Interviewer: What surface of the target does this minibinder cover?

Designer: A largely helical face of Biomphalaria ribonuclease P/MRP protein subunit POP5, plus neighbouring strands. All structures and outcomes here are computed predictions, untested by experiment.

Interviewer: The target sequence is: MVRFKNRYALCEVIVPGQENSSINFTKSKLYRAIKQSIISNHGDYGIGALDQSLRVIYINTGTRIVLIRAERKYFHMVTSAIIFIRKIGLHDVIFKTLHVGGSIRQCFKFLIKYHQKSFPSMYQSCQTEDDKIKVLESIIDACDTSTSVKALMDKIS

The starting binder, our first baseline, is: GEATVRDVFEEPFEELSPGMSPAQRRVFRAKLMMMAELIEQMLRGPDGDDGALTAEERRRWERLLRRAARRQ

This is the structural model for those sequences.
Amino acid sequence: MVRFKNRYALCEVIVPGQENSSINFTKSKLYRAIKQSIISNHGDYGIGALDQSLRVIYINTGTRIVLIRAERKYFHMVTSAIIFIRKIGLHDVIFKTLHVGGSIRQCFKFLIKYHQKSFPSMYQSCQTEDDKIKVLESIIDACDTSTSVKALMDKIS
Amino acid sequence: GEATVRDVFEEPFEELSPGMSPAQRRVFRAKLMMMAELIEQMLRGPDGDDGALTAEERRRWERLLRRAARRQ
């Protein structure tokens, strides 16, 4: 049985030239930037279609991760519009869509798996002992992922 | 008291971070803290419809939290 559902865009926000700094995004600043881009690209029809469903669900300023919700029927307007966002406040930005999911849970699980892939490269550069590998595996297992640290390390080597 | 998801990640951070550069350490910490935040949001249950853990996932986290609490 098919019902109306939301879709979620999990995005990384890139600030050219400032890869290590936090960005002071608020949900309201991001929401307004998305609305302005929808108006520019899809007109009054686009914003009228999305007004009740468009929402910024999650922001992490330290990792520059955002999660954007919209109704499935009109979601393509969001994913296209965010490509054209060039500024939030005084900062030049680029949105990179990492994943489109059907639920917040799917997106959070993806995000945990996405970031755990960087741990083996950090481990490899540090020459971590076998006991420390077991500790990393316990983090990954605790985050309910199917990927083991050894499998990730083998892919990197 | 009760342990948090952040407490579960404390030991891995302390074990691995001394071998990292200051920049690597900052990135590692930010990622662990974000993962802890996401998991804690999911542990709060189904108030947002889409954020709940399964019963098995919740039981697994409850065991890990009890272990972390005993180590304190």
């Amino acid at each position: 049985m098919v019902r109306f559902k939301n879709r979620y865009a999990l995005c990384e926000v890139i600030v050219p030239g400032q890869e290590n700094s936090s960005i002071n995004f608020t949900k309201s600043k991001l929401y307004r930037a998305i609305k302005q881009s929808i108006i520019s690209n899809h007109g009054d029809y686009g914003i009228g279609a999305l007004d009740q469903s468009l929402r910024v669900i999650y922001i992490n300023t330290g990792t520059r991760i955002v999660l954007i919700r919209a109704e499935r029927k009109y979601f393509h307007m969001v994913t296209s519009a965010i490509i054209f966002i060039r500024k939030i406040g005084l900062h030049d930005v680029i949105f990179k869509t990492l994943h489109v999911g059907g639920s917040i849970r799917q997106c959070f699980k993806f995000l945990i798996k996405y970031h755990q892939k960087s741990f083996p490269s950090m481990y490899q550069s540090c020459q971590t002992e076998d006991d420390k590998i077991k500790v990393l595996e316990s983090i990954i297992d605790a985050c309910d992922t199917s990927t083991s640290v050894k499998a990730l390390m083998d892919k990197i080597s | 008291g009760e342990a948090t998801v952040r407490d579960v990640f404390e030991e891995p951070f302390e074990e691995l971070s001394p071998g990292m550069s200051p920049a690597q350490r900052r990135v590692f910490r930010a990622k662990l803290m974000m993962m802890a935040e996401l998991i804690e949001q999911m542990l709060r249950g189904p108030d947002g419809d889409d954020g709940a853990l399964t019963a098995e996932e919740r039981r697994r986290w409850e065991r890990l939290l009890r272990r972390a609490a005993r180590r304190q």

What do the binder replacements Q24N, E57R and W61F do to engagement?

Designer: Binder Glu57 forms a salt bridge with target Lys109; Gln24 and Trp61 lack steady contacts. Engagement is predicted to weaken, and the mutant has no reliable pose. Charge reversal beside that lysine may contribute.

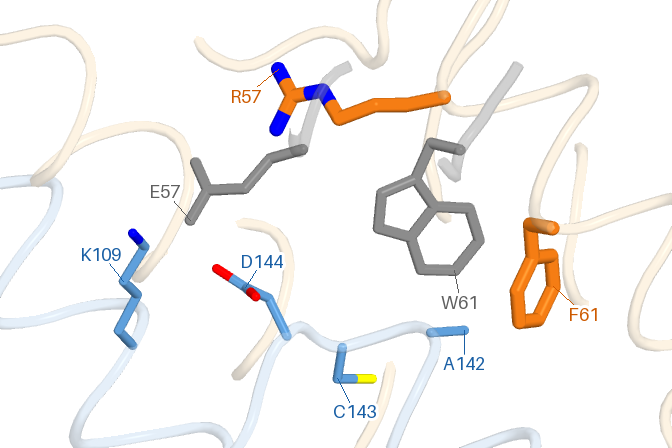
W61F and E57R overlaid on the earlier pose near target Lys109 and Cys143, with old side chains gray, new ones orange and target residues blue. Only one of the repeated predictions is pictured each time, with dashes for its possible hydrogen bonds; the text follows the consensus of the predictions, so the two can differ.

Interviewer: What is predicted for E15R, where binder Glu15 has no steady contact?

Designer: Improvement. The pose shifts, Arg15 grazes target Asp131, Lys132 and Val135, and binder Leu16 gains contact with target Tyr123. That packing may matter more than the arginine's own light touch. This becomes the baseline.

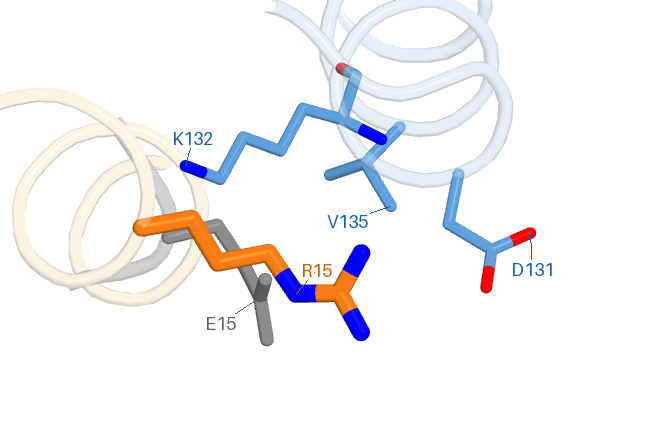
E15R beside target Asp131, Lys132 and Val135.

Interviewer: Does adding E11G, L16I and E37K retain, exceed or fall short of baseline binding?

Designer: Binder Glu11 has no steady partner, Leu16 touches target Tyr123 and Lys132, and Glu37 hydrogen-bonds to target Tyr58. Predicted binding falls far short, with no dependable placement. Losing that bond could hurt, as could glycine in a helix.

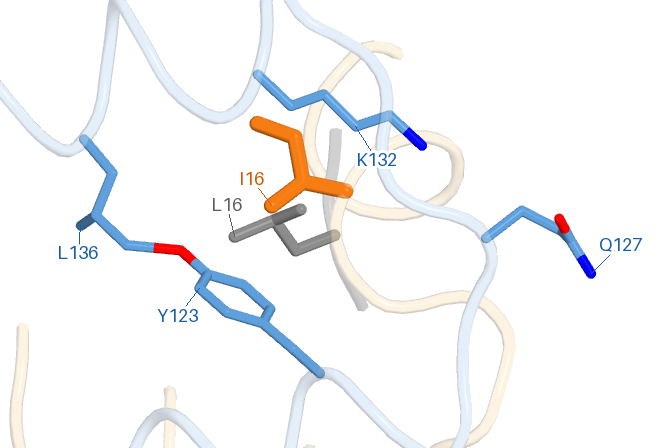
L16I overlaid on the earlier pose near target Tyr123 and Lys132.

Interviewer: Do K31Y, A52E and L64F tighten or loosen the modelled complex?

Designer: Binder Lys31 touches target His115 and hydrogen-bonds to Ser118. Binder Ala52 bonds through its backbone to target Arg105, and Leu64 touches target Ala142. The modelled complex loosens greatly, leaving no trustworthy pose to show why.

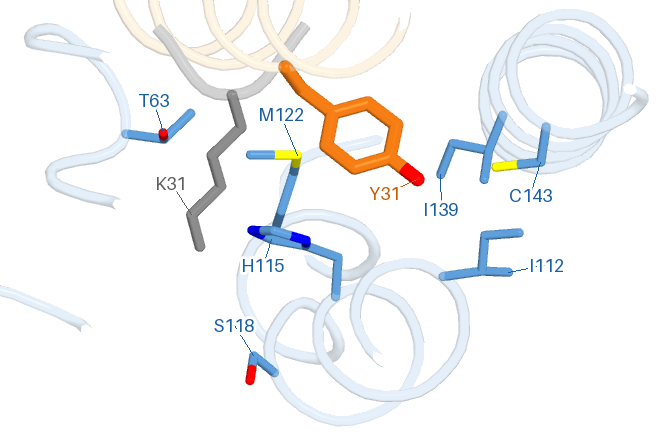
K31Y with target His115 and Ser118.

Interviewer: What should L16A do to engagement?

Designer: Binder Leu16 rests against target Tyr123 and Lys132. Little change is predicted. Alanine still reaches the tyrosine, suggesting leucine's bulk is dispensable in this pose, while binder Arg15 approaches the similarly charged target Lys134. The baseline keeps leucine.

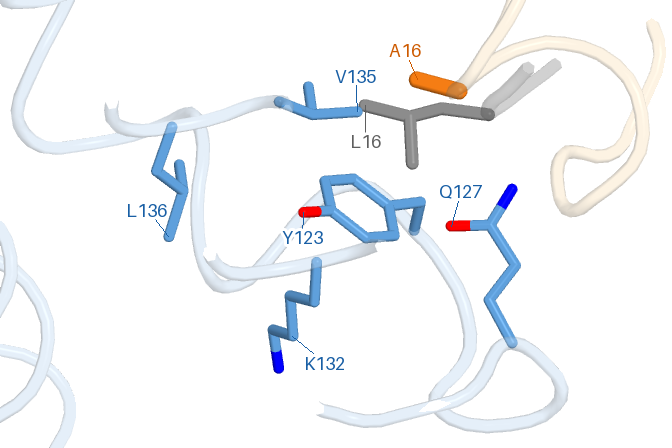
L16A beside target Tyr123 and Lys132.

Interviewer: Your prediction for R60L, where binder Arg60 lies against target Asp141 and hydrogen-bonds to its backbone?

Designer: Decline. Leucine touches target Thr145, but its side chain cannot donate that bond. Binder Trp61 also loses its bond to the backbone of target Ala142. These losses probably outweigh relieving repulsion between binder Glu57 and target Asp144.

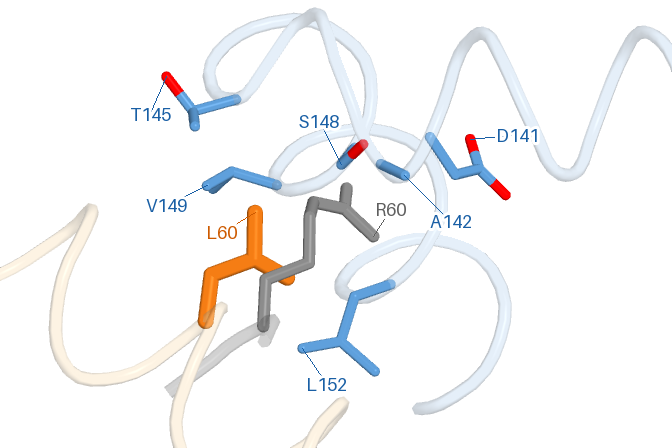
R60L near target Asp141, Ala142 and Thr145.

Interviewer: How does a mutant with V27R, R60E and L64F compare with the baseline?

Designer: Binder Val27, Arg60 and Leu64 contact target Met122, Asp141 and Ala142, respectively. Its predicted binding falls far short, without a credible pose. Placing charge against methionine, or acid beside acid, could be responsible.

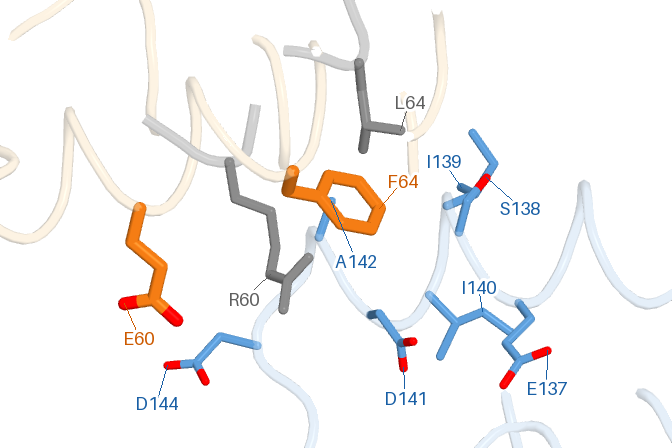
R60E and L64F overlaid on the earlier pose near target Asp141 and Ala142.

Interviewer: Do F9M, A52K and R60Q tighten or loosen the complex?

Designer: Binder Phe9 sits against target Ile139 and Cys143, while Ala52 and Arg60 bond to target Arg105 and Asp141. The modelled complex is much looser, its arrangement uncertain. Lost aromatic packing is one possible cause among several.

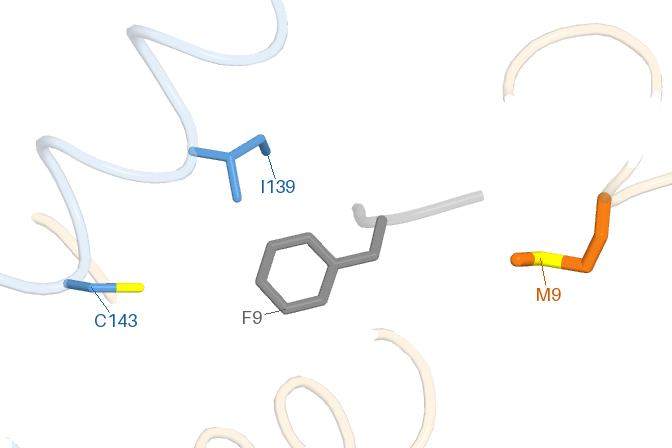
F9M overlaid on the earlier pose beside target Ile139 and Cys143.

Interviewer: What engagement do you expect from F9L with K31H?

Designer: Binder Phe9 covers that same hydrophobic patch, and Lys31 meets target His115 and Ser118. Much weaker engagement is predicted, and no convincing pose emerges. The new side chains may lack the necessary reach, though neither replacement is isolated.

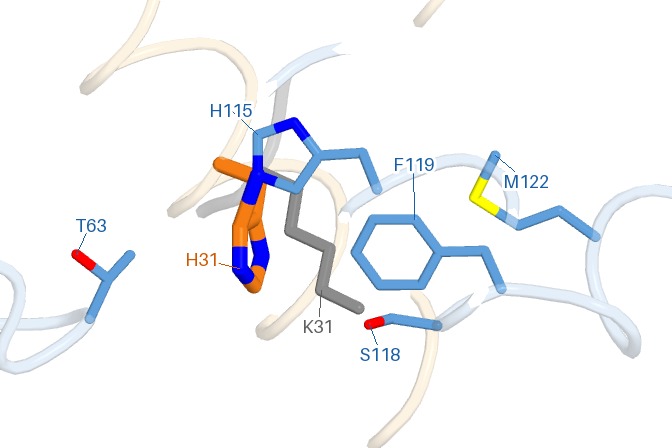
K31H near target His115, Ser118 and Phe119.

Interviewer: A verdict on P12V, A30I and A52S?

Designer: Binder Pro12 touches target Val135 and Ile139, Ala30 skims target Gly62 and Thr63, and Ala52 bonds to target Arg105. The prediction: improvement. Val12 keeps target Val135, Ile30 settles against target Gly62, and Ser52 only brushes the arginine. Binder Met34 and Leu64 lose target Ile65 and Ala142, respectively. Removing a helical proline or filling space at position 30 may help. All three replacements join the baseline.

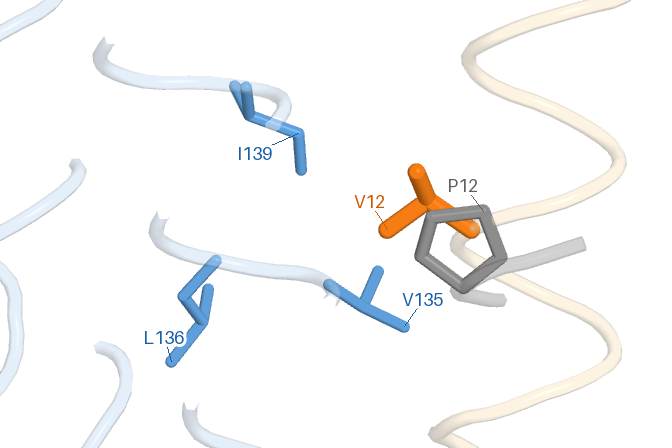
P12V beside target Val135 and Ile139.

Interviewer: Does Q41I retain, exceed or fall short of that binding?

Designer: Binder Gln41 lightly touches target Tyr58 and Phe108. The mutant roughly retains predicted binding. Isoleucine nestles against both rings, but binder Asp50 loses contact with target Ile104, perhaps cancelling the gain. Glutamine stays.

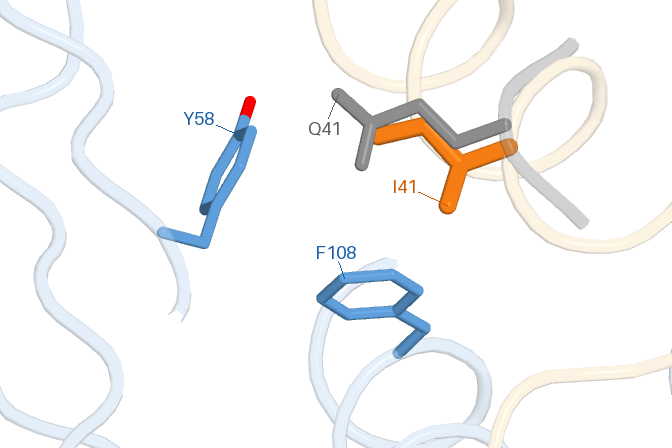
Q41I beside target Tyr58 and Phe108.

Interviewer: Is the complex tighter or looser with G45A and L64I?

Designer: Neither binder residue currently has a steady target contact. The modelled complex tightens. The pose shifts and Ile64 meets target Asp144, while Ala45 remains without a partner. The new packing or a stiffer loop might explain it. Both replacements enter the baseline.

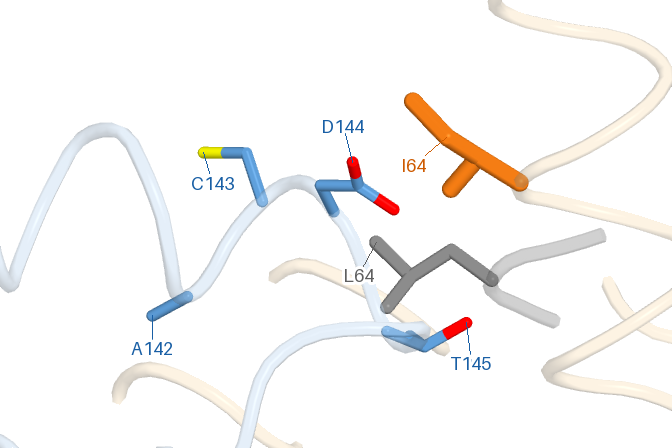
L64I near target Cys143 and Asp144.

Interviewer: How should Q24M and E57L affect engagement?

Designer: Binder Gln24 touches target Met122, and Glu57 now forms salt bridges with target Arg105 and Lys109. Predicted engagement is much weaker. Met24 keeps its partner, but in the shifted pose Leu57 merely grazes target Ala142 and Cys143, and binder Asp50 loses target Tyr8 and Ser103. Extra packing elsewhere apparently cannot offset the lost polar contacts.

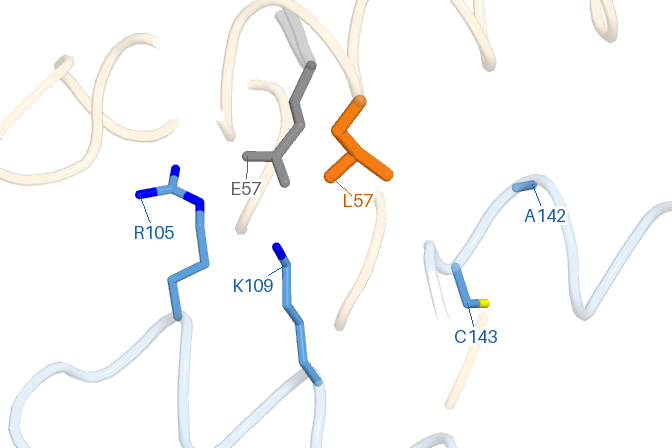
E57L with target Arg105, Lys109, Ala142 and Cys143.

Interviewer: And L16T, S21A and A68D?

Designer: Binder Leu16 now touches target Ile139, Ser21 brushes target Gln124, and Ala68 lacks a steady partner. The prediction: decline. Thr16 moves to target Tyr123, Cys126 and Ile133, while Ala21 and Asp68 make no lasting contact. Binder Arg15 gains a salt bridge with target Asp131, so the contacts don't readily explain the result.

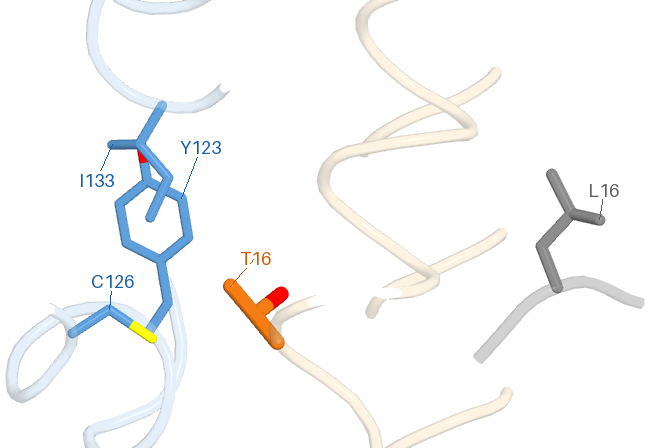
L16T near target Tyr123, Cys126 and Ile133, with the old binder overlaid on the new pose.

Interviewer: Where do L16V, K31Y and G51A leave binding relative to the baseline?

Designer: Binder Leu16 touches target Ile139, Lys31 meets target His115, Ser118 and Phe119, and Gly51 skims target Ile104 and Arg105. Predicted binding falls short. In a shifted pose, Val16 meets target Cys126 and Ala51 meets target Ile104. Binder Tyr31 touches target Thr63 and His115 but lacks the Ser118 hydrogen bond, a plausible cost.

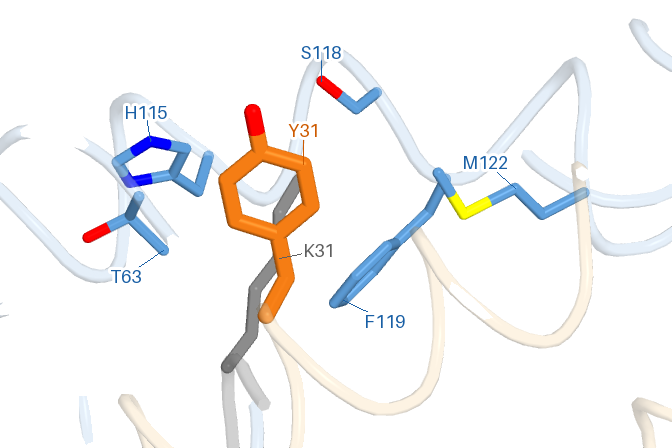
K31Y near target Thr63, His115 and Ser118.

Interviewer: Do K31A, E37T and R67S tighten or loosen the complex?

Designer: Binder Lys31 has those same partners, Glu37 hydrogen-bonds to target Tyr58 and Asn60, and Arg67 brushes target Asp144. The modelled complex loosens sharply, with no reliable placement. The shorter side chains probably cannot span those hydrogen bonds.

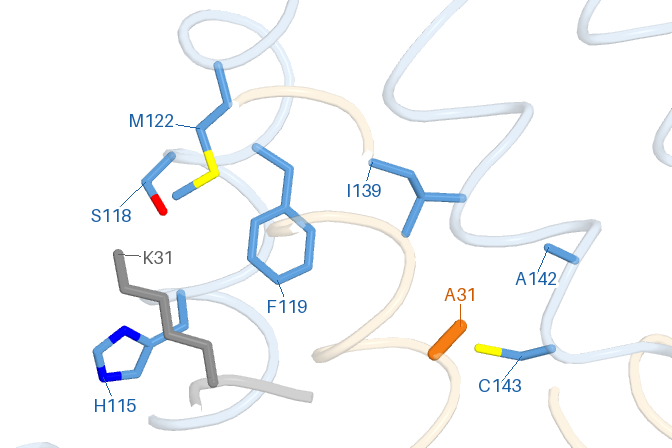
K31A overlaid on the earlier pose near target His115, Ser118 and Phe119.

Interviewer: Which design is best overall?

Designer: The one carrying P12V, E15R, A30I, G45A, A52S and L64I. It has a confidently modelled interface and is predicted to bind far better than the start: GEATVRDVFEEVFERLSPGMSPAQRRVFRIKLMMMAELIEQMLRAPDGDDGSLTAEERRRWERILRRAARRQ

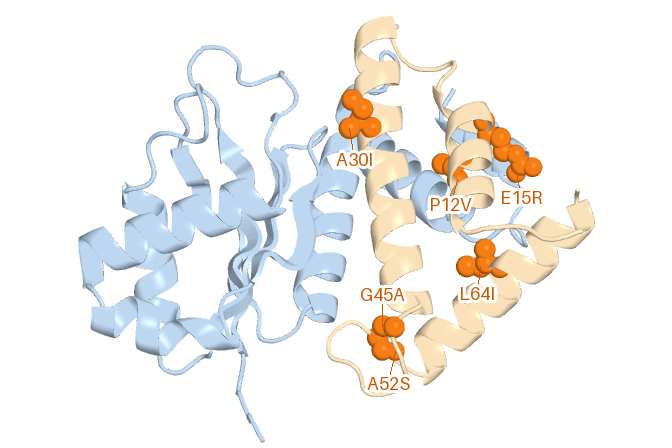
The final complex, with the target pale blue, the binder pale orange and changed side chains as orange spheres.

Interviewer: What does this target want from a binder?

Designer: The predictions favor a hydrophobic second helix, with binder Phe28, Met34, Met35, Leu38 and Met42 covering target Phe108, Leu111, Ile112, His115 and Phe119. That rests on contacts alone, since none is replaced. Binder Phe9 adds aromatic packing against target Cys143, and branched hydrophobic residues at 12, 30 and 64 appear in improved mutants.

Around that core, they favor polar partners: binder Lys31 for target Ser118, Glu37 for target Tyr58 and Asn60, Asp50 for target Tyr8, and Glu57 for target Arg105 and Lys109. They disfavor leucine in place of binder Arg60. They also argue against replacing binder Phe9, Lys31, Glu37 or Glu57, although that evidence comes entirely from combined replacements.